Remodelling a nanobody against a PqqD family protein

An aspartate in a helical stretch of the target, a PqqD family protein from unclassified Bacteroidota, lay at the centre of the site examined here. Every structure and binding effect described was predicted by computer, and none was measured.

Target sequence: MIDSNLILHKNPYIVSKVIDNDYLLIPIVEETMDMNNIFGISDVGAFIWDNIDGNTSINEIINKVISEYEIDEDIASLDVNEFIKDCFSQNLLNEVSVE

Starting nanobody sequence: QVQLVESGGGLVQAGGSLRLSCAVSGRTSGTYDMGWFRQAPGKEREFVAGIIFSGRNTYVADSAKGRFTISRDNAKNSVYLQMDSLKPEDTALYYCAAVRAYAFYFIDIEEDYAYWGQGTQVTVSS

Residues are numbered sequentially along each chain, without an antibody numbering scheme. The central aspartate, target Asp43, faced the nanobody's CDR1 and CDR2 loops, while CDR3 lay across a neighbouring, largely hydrophobic surface. Each step made one or two replacements in the best design so far and was judged against it.

1. In CDR3, Ala101 to Leu was paired with Tyr105 to Glu. The alanine had touched target Val44 and hydrogen-bonded through its backbone to Ser42; the tyrosine had rested on target Ile41 and Ser42, its backbone bonded to that of Gly40. By the model, the variant was far less likely to bind, and no reliable pose emerged. Crowding by leucine or a charge beside Ile41 could have been responsible.

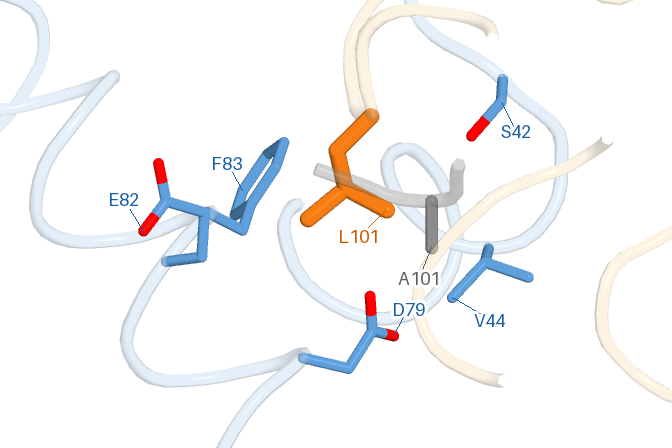
Ala101 to Leu near target Ser42, Val44 and Phe83, with the old side chain gray, the new one orange and target residues blue. Dashes in these pictures mark polar contacts in a single prediction; the text counts only contacts that most of the models share.

2. CDR1 received Gly30 to Ser and Asp33 to Ser. The glycine had grazed target Ile75. The aspartate had contacted target Ser42 and hydrogen-bonded to the backbone of Asp43, despite their like charges. Predicted binding became much less likely, and the pose uncertain. Any relief of repulsion was perhaps outweighed by a lost hydrogen bond or reduced loop flexibility.

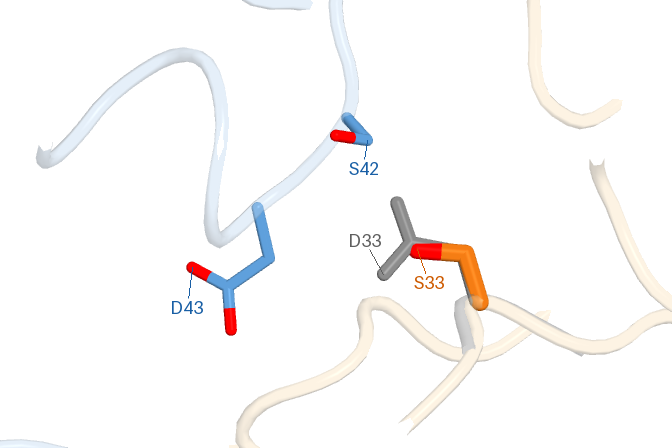
Asp33 to Ser beside target Ser42 and Asp43, with the variant laid onto the earlier pose.

3. Phe53 to Met altered a CDR2 residue that had packed against target Tyr69 and Ile71. The model judged this variant far less likely to bind and could not place it with confidence. Methionine is also hydrophobic, so the loss suggested that this patch needed the shape of a rigid, flat ring.

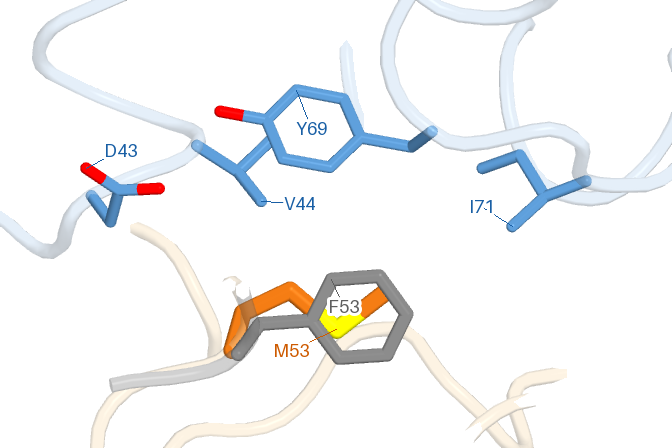
Phe53 to Met near target Val44, Tyr69 and Ile71.

4. Thr31 to Val came next, in CDR1. The threonine had touched target Val44 and Ile71 and hydrogen-bonded to Asp79. Binding was less likely by the model, and the pose was unresolved. Valine nearly matches threonine in shape but has a methyl in place of the hydroxyl, which pointed to the bond with Asp79 as the missing element.

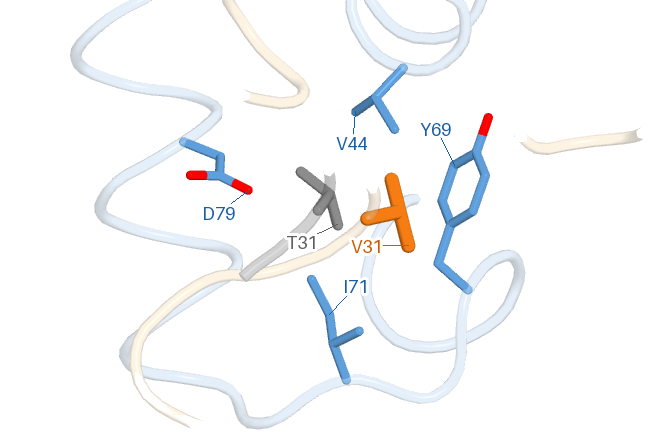
Thr31 to Val among target Val44, Ile71 and Asp79.

5. Asn57 to Ser in CDR2 accompanied Phe104 to Asp in CDR3. The asparagine had only brushed target Asn21, whereas the phenylalanine had nestled among target Phe39, Ile41, Asp86, Cys87 and Leu92. The pair was predicted to be less likely to bind, with no dependable pose. A carboxylate in a greasy pocket beside Asp86 was a plausible cause, although it was not tested alone.

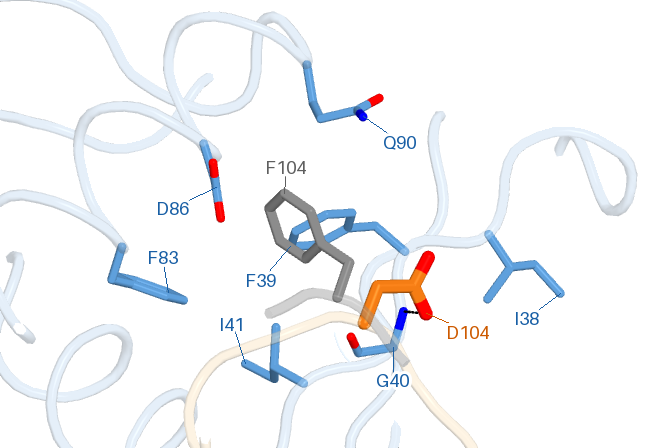
Phe104 to Asp near target Phe39, Ile41, Phe83 and Asp86.

6. Asp33 to Tyr was combined with Phe53 to Gln, changing the nanobody's contacts with target Ser42 and Asp43 and with Tyr69 and Ile71. The modelled likelihood of binding fell sharply, and no convincing complex formed. Glutamine lacked the ring that step 3 had implicated, and tyrosine may have been too bulky for position 33.

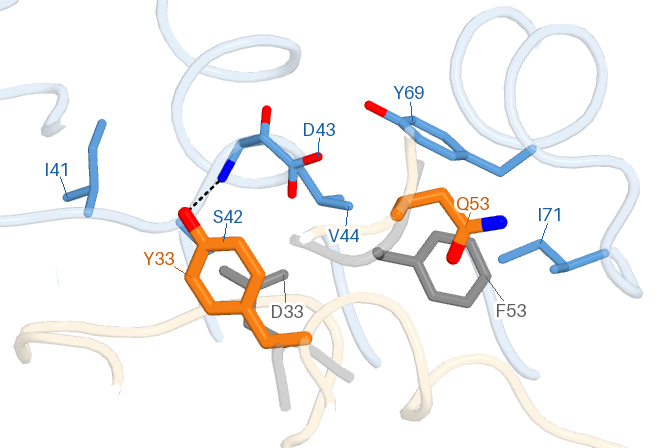
Asp33 to Tyr and Phe53 to Gln near target Ser42, Asp43, Tyr69 and Ile71.

7. Phe104 to His changed the ring that sat in the pocket around target Phe39, Ile41 and Leu92. By the model, the variant was about as likely to bind as before, and it was not retained. Histidine only skimmed target Phe39, Gly40, Ile41, Asp86 and Gln90, while nanobody Thr31 gained a backbone hydrogen bond to target Asp79. A flat, polar ring apparently sufficed, even with looser packing.

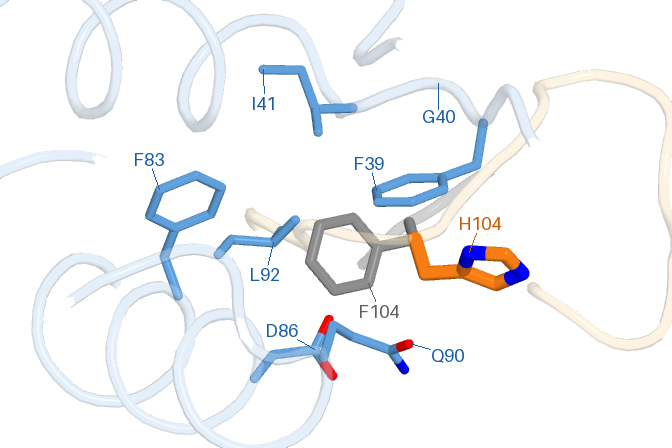
Phe104 to His near target Phe39, Ile41, Asp86 and Gln90.

8. Ser54 to Phe replaced a CDR2 residue whose side chain and backbone had both hydrogen-bonded to target Asp43. The prediction made binding far less likely and offered no trustworthy pose. Phenylalanine probably removed a partner for the carboxylate while forcing bulk into a tight polar space.

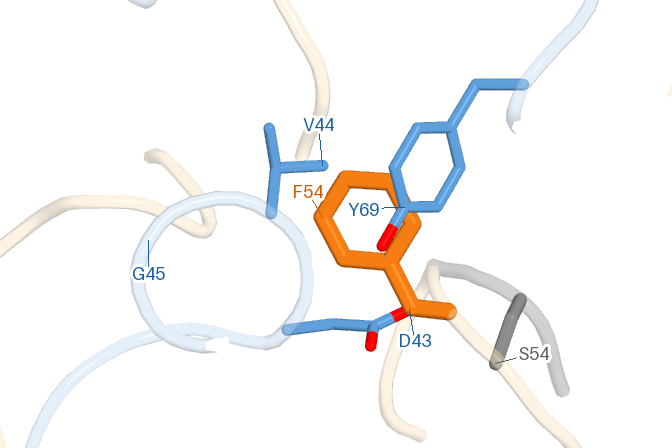
Ser54 to Phe near target Asp43, Val44 and Tyr69, superimposed on the earlier pose.

9. Ser29 to Asp in CDR1 was made with Asp112 to Asn in CDR3. The serine had lightly touched target Ile75, and the aspartate had made no persistent contact. This variant was far more likely to bind, by the model, and became the best design so far. Neither new residue held a steady contact, although nanobody Asp33 gained a hydrogen bond to target Ser42. The contacts did not readily explain so large a gain; either replacement might have acted through loop conformation.

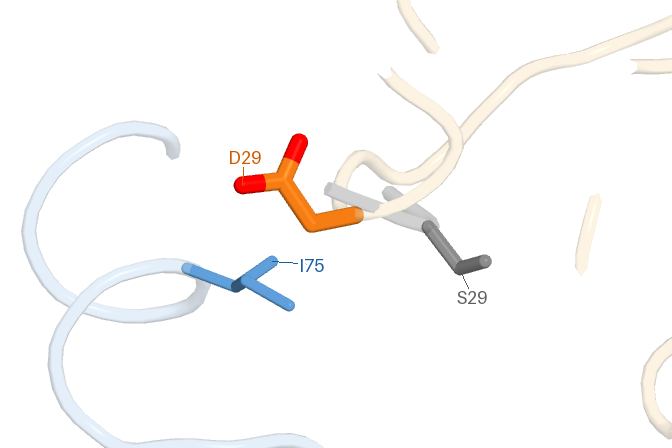
Ser29 to Asp near target Ile75.

10. With Asp29 and Asn112 carried forward, Tyr59 to Leu was tested in CDR2. The tyrosine had lain against target Asn21 and hydrogen-bonded to its backbone. The model found the variant much less likely to bind. Leucine made no lasting contact, and nanobody Phe106 traded its packing on target Ile38 for Asp22. Tyrosine's reach and hydroxyl seemed to secure this edge of the interface.

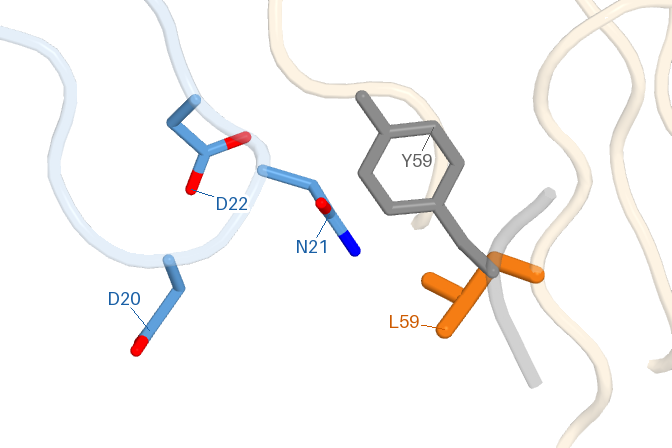
Tyr59 to Leu beside target Asp20, Asn21 and Asp22.

11. Ile52 to Val shortened a CDR2 side chain that had packed against target Asp43. Binding became more likely in the model, and this variant took over as the best design so far. Valine still packed against Asp43, so the contacts gave no clear explanation. One carbon fewer may have let the neighbouring residues settle around the aspartate.

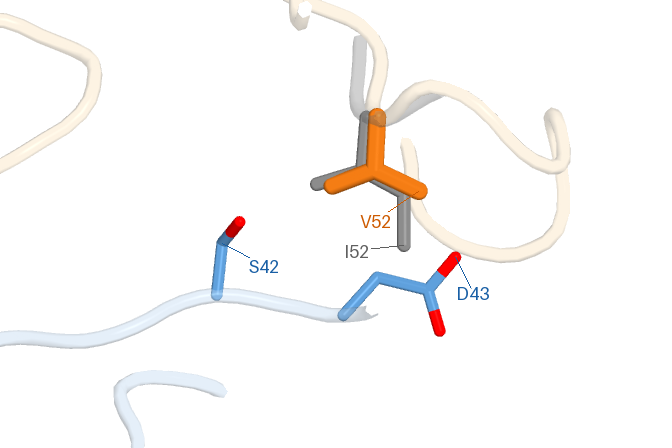
Ile52 to Val beside target Ser42 and Asp43.

12. The design carrying Asp29, Val52 and Asn112 received Phe53 to Ile and Phe104 to Leu. Phe53 had covered target Val44, Tyr69 and Ile71, and Phe104 had filled its pocket, now also touching target Phe83 and Gln90. The result was far less likely to bind, by the model, and had no settled pose. Branched aliphatic chains presumably could not stand in for one or both rings.

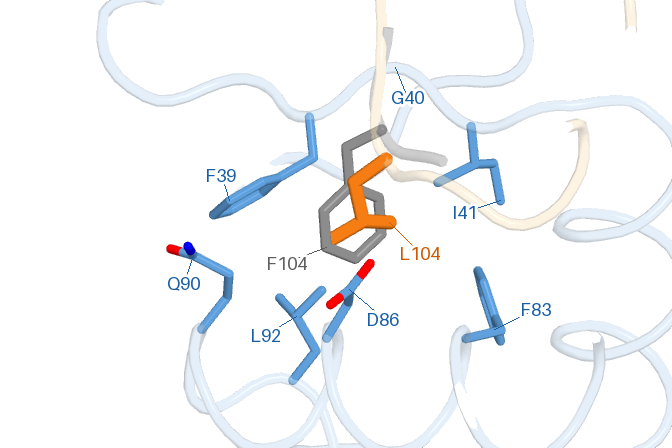
Phe104 to Leu near target Phe39, Ile41, Phe83 and Leu92.

13. Gly30 to Asp was joined with Phe53 to Leu. The glycine had skirted target Ile75, Leu78 and Asp79, and the phenylalanine had rested on target Val44, Tyr69 and Ile71. The predicted chance of binding dropped steeply, leaving the pose in doubt. Ring loss could again have accounted for this, as could a new negative charge near Asp79.

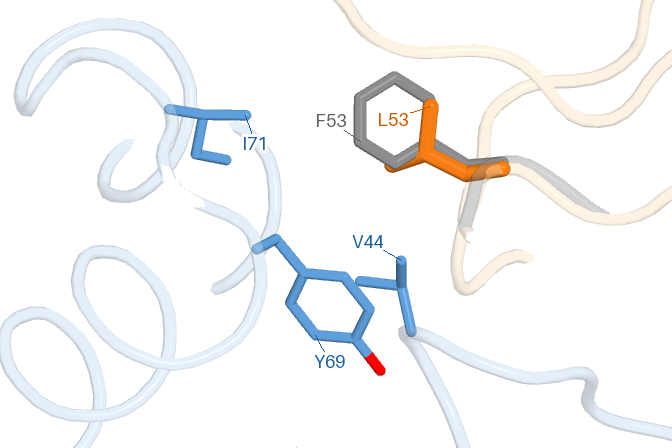
Phe53 to Leu near target Val44, Tyr69 and Ile71, overlaid on the earlier pose.

14. Gly30 to Asn and Thr31 to Ile changed adjacent CDR1 residues. The glycine had barely reached the target helix bearing Asp79, while the threonine had packed on target Ile71 and bonded to Asp79 through both side chain and backbone. The model rated binding far less likely and found no secure placement. Isoleucine, like valine, lacked the hydroxyl, though asparagine may also have disturbed the loop.

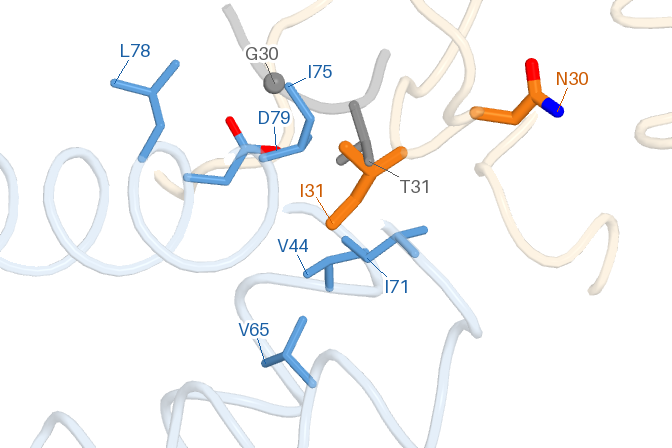
Thr31 to Ile and Gly30 to Asn near target Ile71, Ile75, Leu78 and Asp79.

15. Thr31 to Arg was tried with Phe53 to Met, replacing the partner of target Asp79 and the ring on target Val44, Tyr69 and Ile71. This variant was much less likely to bind in the prediction, and its pose was unreliable. Methionine had already been costly alone, so arginine's effect was unclear; its charge, though complementary to Asp79, brought no evident rescue.

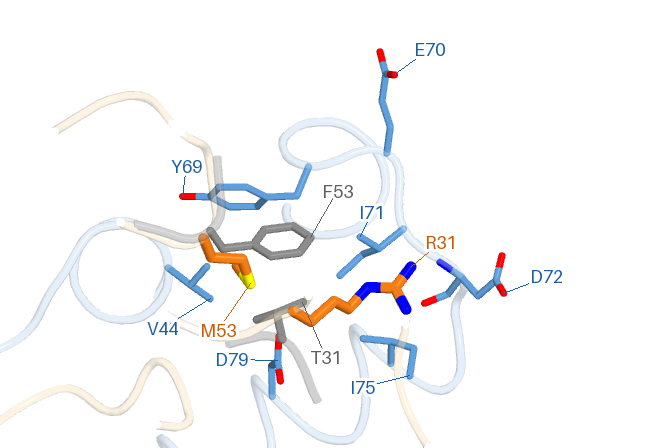
Thr31 to Arg and Phe53 to Met near target Tyr69, Ile71 and Asp79, shown on the earlier pose.

16. Asp29 to Ser restored a starting residue, alongside Phe104 to Leu. The aspartate had grazed target Leu78, and the phenylalanine had spanned the pocket from target Phe39 to Leu92. By the model, binding was far less likely. Serine packed on target Ile75; leucine kept target Ile41, Phe83 and Asp86 but not the rest of the pocket; and nanobody Tyr105 lost its packing on target Ser42. Since histidine had been tolerated with sparse contacts, ring shape may have mattered more than coverage, but undoing part of step 9 could also have caused the loss.

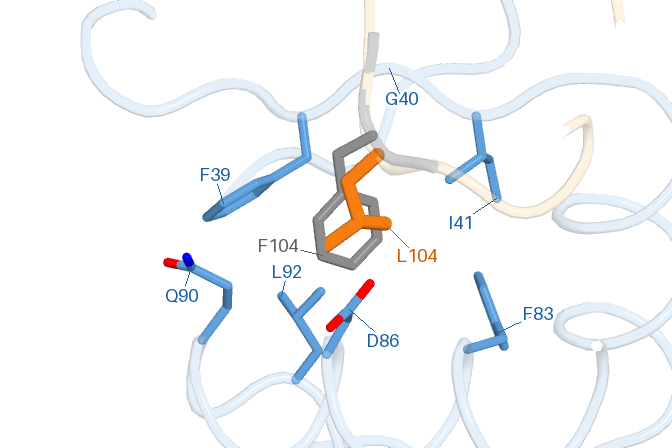
Leucine replacing Phe104 near target Ile41, Phe83 and Asp86.

17. Thr31 to Ile was coupled with Ala101 to Pro. The threonine had bonded to target Asp79, and the alanine had met target Ser42 and Val44. The computed outcome was a design far less likely to bind. Proline preserved alanine's contacts, but isoleucine packed on target Val44, Tyr69 and Ile71 without bonding to Asp79. Nanobody Phe53 lost target Val44 and Ile71, nanobody Asp33 lost its bond to target Ser42, and nanobody Phe106 gained target Asp22. Isoleucine may have intruded on Phe53's patch, although proline was not ruled out.

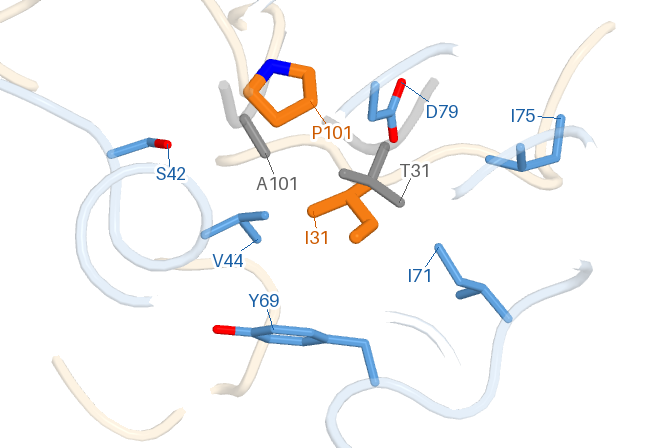
Thr31 to Ile and Ala101 to Pro near target Ser42, Val44, Ile71 and Asp79.

18. Ser54 to Glu was made with Tyr102 to Pro in CDR3. The serine had bonded to target Asp43 and touched Tyr69; the tyrosine had lain on target Asp79, Glu82 and Phe83. The model considered the variant much less likely to bind. Glutamate kept only Tyr69, while proline packed on target Val44, Ile48, Asp79 and Phe83. Nanobody Asn57 bonded to target Asp43 and nanobody Arg100 formed a salt bridge with target Asp79, but nanobody Thr31, Asp33 and Phe53 all lost contacts. The new bonds apparently could not offset an acid beside Asp43, the loss of tyrosine's ring, or both.

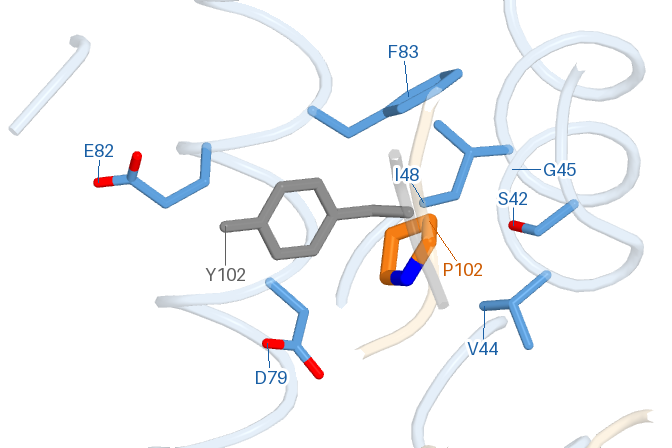
Tyr102 to Pro near target Val44, Ile48, Asp79, Glu82 and Phe83.

The best design overall came from step 11 and carried Ser29 to Asp, Ile52 to Val and Asp112 to Asn. By the model, it was far more likely to bind than the starting nanobody, and its interface was confidently predicted.

Final nanobody sequence: QVQLVESGGGLVQAGGSLRLSCAVSGRTDGTYDMGWFRQAPGKEREFVAGIVFSGRNTYVADSAKGRFTISRDNAKNSVYLQMDSLKPEDTALYYCAAVRAYAFYFIDIEENYAYWGQGTQVTVSS

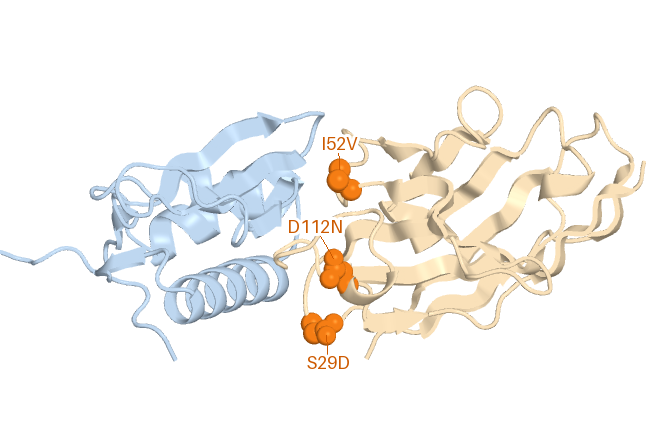
The final complex, with the target pale blue, the nanobody pale orange and side chains differing from the start as orange spheres.

The predictions favored small hydrogen-bond donors facing the target's aspartates: nanobody Thr31 for Asp79 and Ser54 for Asp43, with Val52 preferred to isoleucine alongside. They also favored Phe53 on target Val44, Tyr69 and Ile71, Tyr59 against target Asn21, and a flat ring at position 104, where histidine roughly matched phenylalanine. Asp29 and Asn112 were favored as a pair, for reasons that remained unclear.

Other nanobody residues supported the modelled interface but were never varied alone. Asp33 and the Ala101 backbone bonded to target Ser42, Arg56 formed salt bridges with target Asp43 and Glu68, Tyr102 packed on the helix bearing target Phe83, Tyr105 paired its backbone with target Gly40, and Phe106 covered target Leu24 and Ile38.

The predictions argued against exchanging Phe53 or Tyr59 for non-aromatic side chains and against removing the hydroxyl at position 31 or 54. On the weaker evidence of paired replacements, they also discouraged leucine at position 104, any side chain at Gly30, and acids at 54 or 104, close to the target's own carboxylates.